The target was Exodeoxyribonuclease III.

Target sequence: MKFVSFNINGLRARPHQLAAIVEKHQPDVIGLQETKVHDDMFPLEEVARLGYNVFYHGQKGHYGVALLTKETPIAVRRGFPDDGEEAQRRIIMAEIPVALRQRHSD

Starting nanobody sequence: QVQLVESGGGLVQAGDSLRLSCAASGRTSRIVNMGWFRQAPGKERERVASILLHGDSTDYADSVKGRFTISRDNAKRTLYLQMNTLKPEDTAVYYCAALGYNGRMYWGQGTQVTVSS

A model of the two together, with the target as the first chain:
């Protein structure tokens, strides 16, 4: 399973960099930081065309995270348990089922 | 917010086919993934098939690969499950499910599929 963590620093300004990572590395999971886009304005259709489940937790101008997964998670959580609406949008967690793999990677 | 209504279940004999439908309504614009789950008496609910909303990527449980086909009509906001070569072990309540960008799962009420030998 291949994981990429990427501080995109403005998702809507840099969609070509995300597309390039997907094309070159074909990761199983991508964590994005500094998306800087409120959930209402997140470009879901464009990002999802890369072939991933897309989860996001963002705010305008600052912070913001997204999680892209090839496998469908069994659970997804956003923020910390006690976060209110004014809390900074900085964390997403996903539980993804994994099978045992042989020593050859796919 | 999102309502899912399944149809197409019933009683059939082993080897028969059924097609399940799931009509989605409400705030569906932020749904990322849709799928079918099933639960037999005394067993855990298990994923049968899923499809990404904005791509053609599908995924199937091993037990149904080659027999079941998931598809979606985006214009009608309807999800389908074509079930061929049904076996008694496919007997279960089948649930339509939708997964939102925020991780929330929405469930239908379920439709019974019973396959007699």
């Amino acid at each position: 399973m291949k994981f990429v963590s990427f501080n995109i620093n403005g998702l809507r300004a840099r969609p070509h960099q995300l597309a390039a990572i997907v094309e070159k590395h074909q990761p199983d999971v991508i964590g994005l930081q500094e998306t800087k886009v409120h959930d209402d304005m997140f470009p879901l259709e464009e990002v999802a065309r890369l072939g991933y489940n897309v989860f996001y937790h963002g705010q305008k101008g600052h912070y913001g995270v997204a999680l892209l997964t090839k496998e469908t998670p069994i659970a997804v959580r956003r923020g910390f348990p006690d976060d209110g609406e004014e809390a900074q949008r900085r964390i997403i967690m996903a539980e993804i089922p994994v099978a045992l793999r042989q020593r050859h990677s796919d | 917010q999102v309502q899912l209504v399944e149809s197409g279940g019933g009683l059939v004999q082993a080897g028969d086919s059924l097609r399940l439908s799931c009509a989605a309504s409400g705030r569906t614009s932020r749904i990322v993934n849709m799928g079918w789950f099933r639960q037999a008496p005394g067993k855990e609910r298990e994923r049968v098939a899923s499809i990404l909303l904005h791509g053609d990527s599908t995924d199937y449980a091993d037990s149904v690969k080659g027999r079941f086909t998931i598809s979606r009509d985006n214009a009608k906001r309807t999800l389908y499950l074509q079930m061929n070569t049904l076996k008694p072990e496919d007997t279960a309540v089948y649930y339509c499910a939708a997964l939102g960008y925020n991780g929330r799962m929405y469930w239908g009420q379920g439709t019974q599929v019973t396959v007699s030998s």

All structures and effects on binding described here were predicted by a model, not measured in a laboratory.

In trial 1, G100V in the binder's CDR3 improved predicted binding. Glycine and valine both only grazed target F55, so the contacts did not explain the gain, although the branched valine may have stiffened the loop. The variant became the parent sequence.

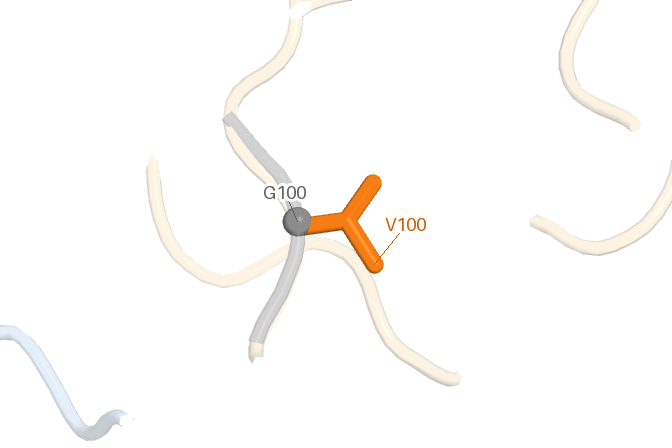
G100V, with the old side chain gray and the new one orange; target residues, blue in close-ups, are too distant to appear here. Throughout, dashed lines are the polar contacts of just the one model drawn; a bond that most other predictions lack is treated as absent in the text.

Trial 2 combined H54W and S57I in CDR2 and scored far below the parent sequence. Binder H54 had rested against E45 and A48 on a target helix, while binder S57 had no lasting contact. The variant could not be placed reliably, leaving the cause unresolved, and was discarded.

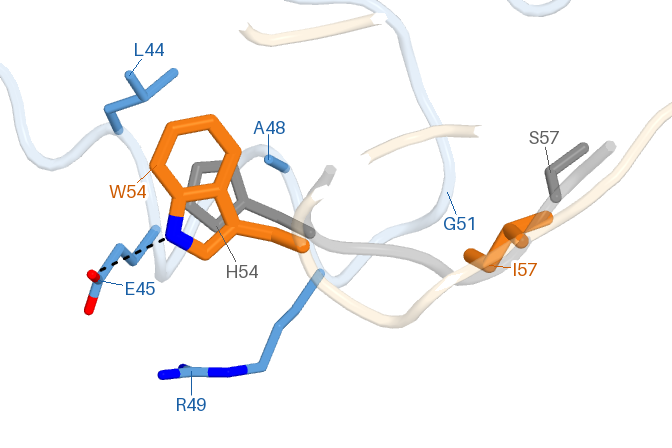
H54W and S57I with target L44, E45, A48, R49 and G51.

Trial 3 paired N33S with H54W, and computed binding fell sharply. In the binder's CDR1, N33 had hydrogen-bonded to target N53 and T72. The shorter serine may not have reached both, but no dependable pose was available to show this. Neither substitution was kept.

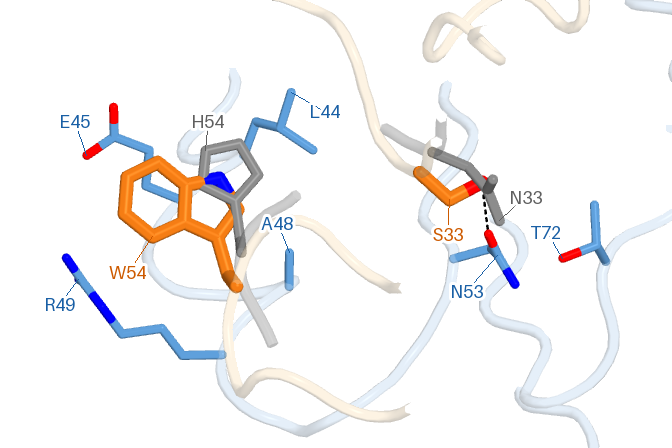
N33S and H54W with target E45, A48, N53 and T72.

With V32T and H54W, trial 4 came out far behind in the prediction and was dropped. Binder V32, in CDR1, had packed against N53 and V54 on a target strand. The variant's placement was uncertain, and the effects of the more polar threonine and the bulkier tryptophan could not be separated.

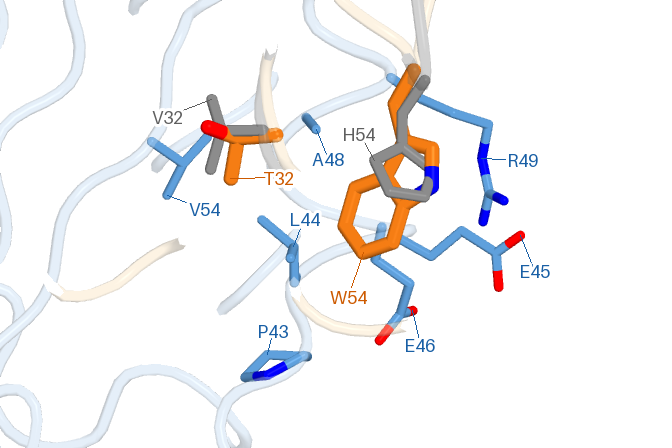
V32T and H54W overlaid on the earlier design's pose, with target L44, E45, A48 and V54.

L99E, in trial 5, greatly reduced predicted binding and was not retained. The binder's CDR3 leucine had lain against target F55. No reliable complex emerged, plausibly because glutamate put a charge where a hydrophobic side chain had covered an aromatic ring.

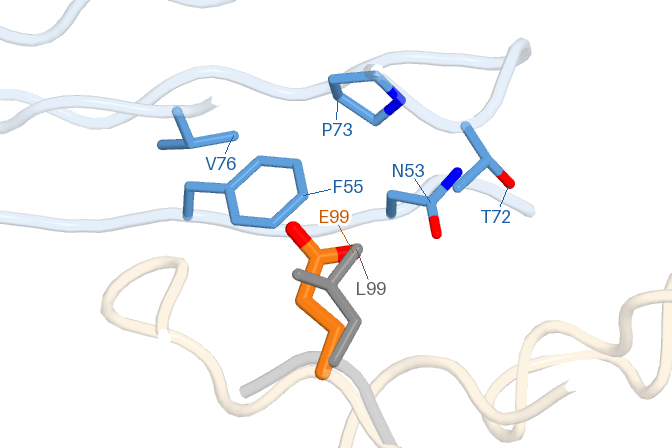
L99E overlaid on the earlier design's pose, with target N53, F55, T72, P73 and V76.

Trial 6 tested V32T alone, and predicted affinity was much lower. Threonine replaces one methyl of valine with a hydroxyl, which may have disturbed the packing against target N53 and V54 in this parent sequence. The pose was too uncertain to confirm that, and valine stayed.

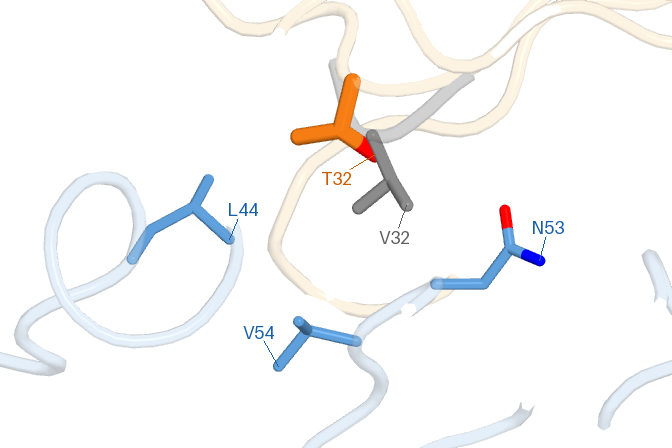
V32T with target L44, N53 and V54.

In trial 7, L52V scored far below the parent sequence and was rejected. Binder L52, in CDR2, had spanned target G51, Y52 and N53. The variant had no well-defined binding mode. Valine is also hydrophobic but shorter, which suggested that reach or shape mattered here.

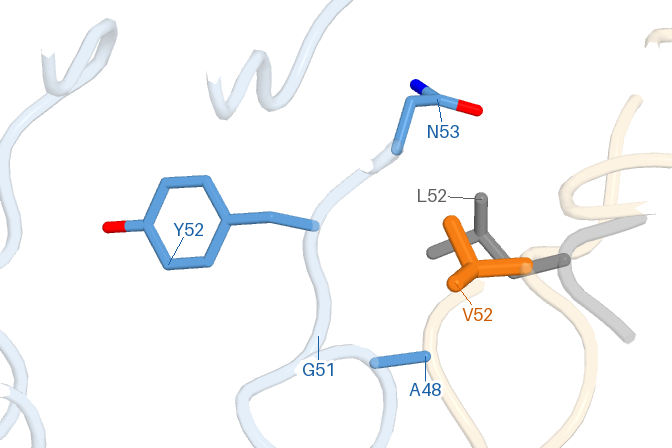
L52V with target A48, G51, Y52 and N53.

Trial 8 introduced L99V and Y101E, and computed binding went down steeply. Binder L99 had contacted target F55, while binder Y101 had packed against target D39 and Y56 and shared a backbone-to-backbone hydrogen bond with the latter. Lost hydrophobic surface or repulsion between glutamate and target D39 could have contributed, but the pose was unresolved. The pair was dropped.

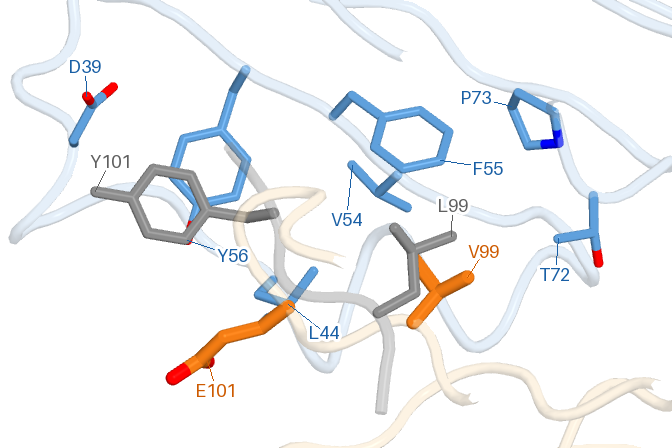
L99V and Y101E with target D39, F55 and Y56.

V32T and N102T together, in trial 9, came out far behind in the prediction and were set aside. Binder N102 had leaned against target R78, and the variant could not be positioned with confidence. Because V32T alone had already caused a large loss, the trial revealed little about N102T.

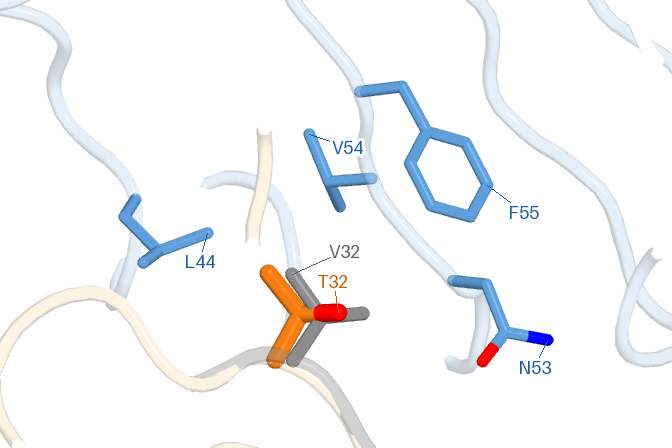
V32T with target L44, N53, V54 and F55.

Trial 10 combined H54W with G55A, and predicted affinity was higher. Binder W54 kept histidine's contacts with target E45 and A48, now through a larger ring system. Binder A55 met target R49, where glycine had had no stable partner, and binder V32 gained contact with target L44. Since H54W had fared poorly in other pairs, alanine may have helped seat it on the helix, though neither substitution was tested alone. Both entered the parent sequence.

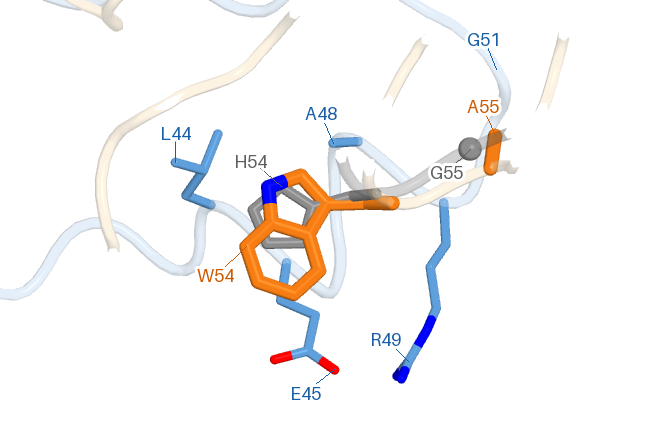
H54W and G55A with target L44, E45, A48 and R49.

In trial 11, Y101R and N102M strongly reduced predicted binding and were discarded. The original CDR3 residues had engaged target D39, Y56 and R78, whereas the variant yielded no trustworthy pose. A flexible arginine may have been a poor replacement for tyrosine's ring, even near an acidic residue, but the methionine could also have been responsible.

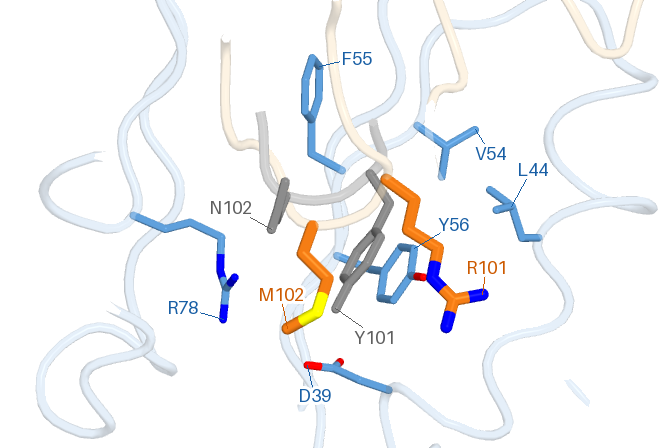
Y101R and N102M with target D39, Y56 and R78.

Trial 12, with V32T and W54Y, scored below the parent sequence and was not carried forward. Binder T32 still touched target L44, and binder Y54 still covered target E45 and A48. The smaller ring may have packed less well, and binder R30 also lost a hydrogen bond to the backbone of target F42. Neither substitution could be singled out.

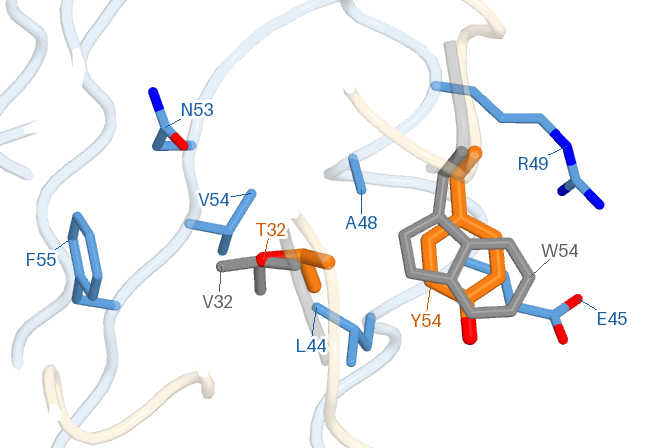
V32T and W54Y with target L44, E45, A48, N53 and V54.

R30F, in trial 13, left predicted binding essentially unchanged. In the binder's CDR1, R30 had hydrogen-bonded to target Y56 and to the backbone of target D39, D40 and F42. Phenylalanine only brushed target D40, L44 and Y56. The contacts did not explain why losing these bonds cost so little. Arginine was retained.

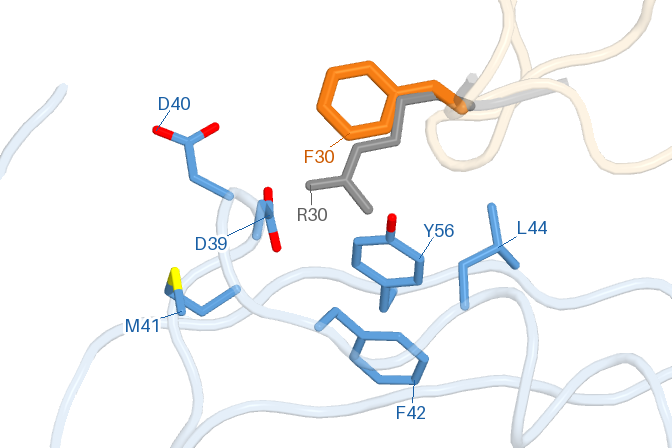
R30F with target D39, D40, F42, L44 and Y56.

Trial 14 introduced L53W and S57I in CDR2, and computed binding went up. Binder position 53 had no persistent target contact before or after, and binder I57 gained only a marginal one with target G51. Target L44 now met binder W54 instead of V32, and binder D59 no longer lay near the similarly charged target E71. The benefit may therefore have been indirect, through repacking and less repulsion. Both substitutions were adopted.

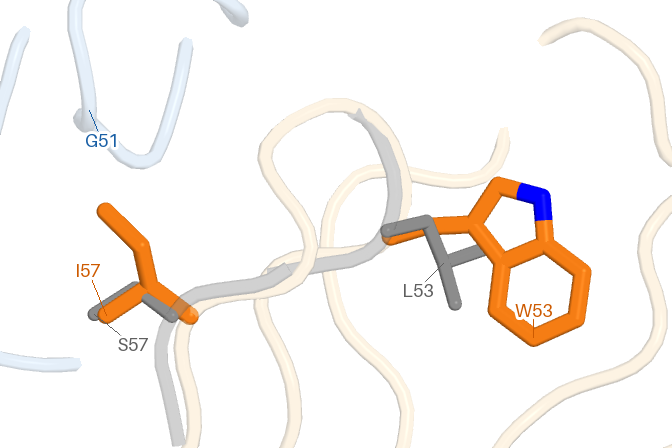
L53W and S57I with target G51.

In trial 15, A55T and G103R came out far behind in the prediction and were rejected. Binder A55 had sat against target R49, and binder G103 had skimmed target F55 and V76. Either larger side chain might have crowded the interface, but the modelled placement was too doubtful to tell.

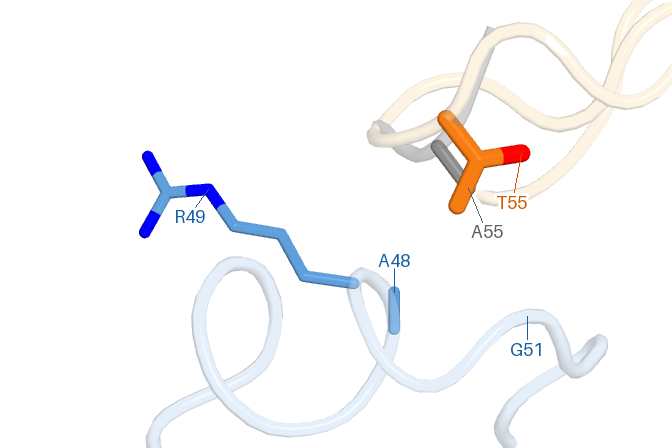
A55T overlaid on the earlier design's pose, with target A48, R49 and G51.

Trial 16 applied V32T and N102T to the current parent sequence and scored above it. Where binder V32 had packed against target N53, T32 hydrogen-bonded to the backbone of target V54. Binder T102 preserved the contact with target R78, while binder W54 lost its contact with target L44. The same pair had fallen far behind in trial 9, so the intervening CDR2 substitutions may have positioned the hydroxyl of T32 to find a partner. Both were carried forward.

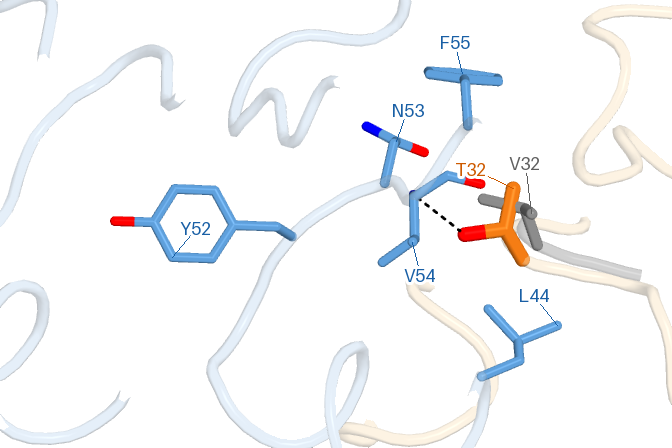
V32T with target L44, Y52, N53, V54 and F55.

With S29V and A55Q in trial 17, predicted affinity was lower, and the parent sequence stood. Binder position 29 lost its faint contact with target L44, while binder Q55 still met target R49. Binder T32 and I57 gained packing against target F55 and G51, respectively, so the contacts offered no clear reason for the decline.

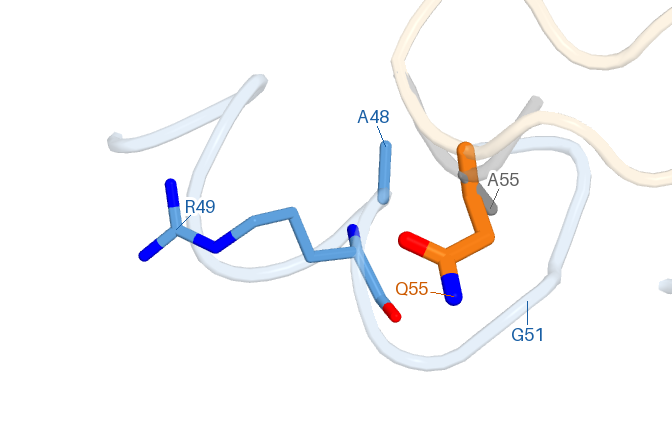
A55Q with target A48, R49 and G51.

Trial 18 combined T32Q and L52F, and predicted binding was greatly reduced. Binder Q32 kept the bond to the backbone of target V54 and added packing against target N53 and V54, while binder F52 retained leucine's partners. However, binder N33 lost its hydrogen bond to target T72, perhaps because the added bulk shifted the interface. Neither substitution was kept.

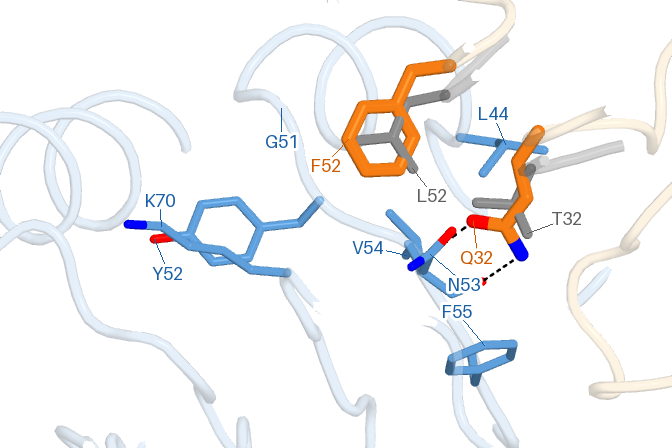
T32Q and L52F with target G51, Y52, N53 and V54.

In trial 19, N33S and L52R scored far below the parent sequence and were dropped. Binder S33 bonded to target N53 but no longer to T72. Binder R52 kept leucine's contacts and also reached target K70, packing against it and bonding to its backbone, while binder I57 settled against target G51. The missing T72 bond, or a positive charge placed beside a lysine, may have outweighed these additions.

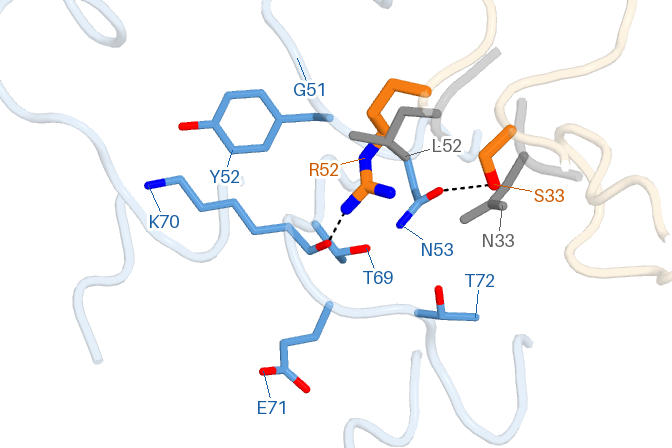
N33S and L52R with target G51, Y52, N53, K70 and T72.

The best design was that of trial 16, carrying V32T, L53W, H54W, G55A, S57I, G100V and N102T. Its predicted affinity was far higher than that of the starting nanobody, and its interface was modelled with confidence.

Final sequence: QVQLVESGGGLVQAGDSLRLSCAASGRTSRITNMGWFRQAPGKERERVASILWWADITDYADSVKGRFTISRDNAKRTLYLQMNTLKPEDTAVYYCAALVYTGRMYWGQGTQVTVSS

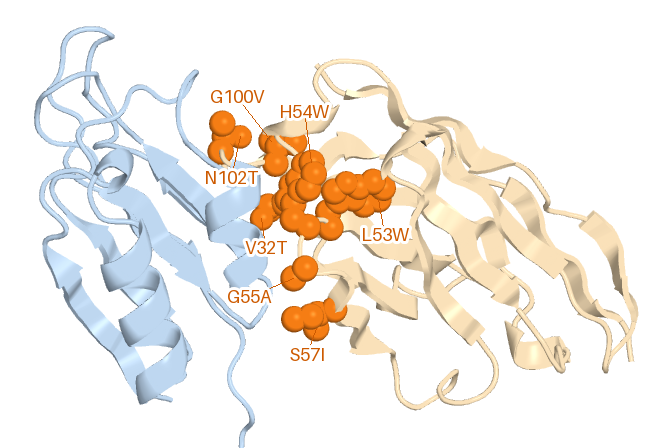
The final complex, with the target pale blue, the binder pale orange and side chains that differ from the start as orange spheres.

Overall, the predictions favored a binder that covered the target's N53 to Y56 strand and the neighboring helix. Along the strand, they favored leucine at binder position 52 against target G51 to N53, leucine at 99 against target F55, and tyrosine at 101 against target D39 and Y56. Hydrogen bonds complemented this packing: binder N33 bridged target N53 and T72, and binder T32 bonded to the strand's backbone, although threonine was accepted only alongside N102T after CDR2 had changed. Against target E45, A48 and R49 on the helix, the preferred pairing was a large aromatic at binder position 54 with a small alanine at 55. Valine at binder position 100 and the W53 and I57 pair helped despite little direct contact. Binder T102 covered target R78, and binder R30 formed a salt bridge with target D40, though phenylalanine had earlier served about as well.

The predictions disfavored shortening binder L52 or placing an acid at position 99. With less certainty, because these substitutions came in pairs, they also disfavored charged residues at binder positions 52 and 101, serine at 33, and extra bulk at 32, 52, 55 or 103.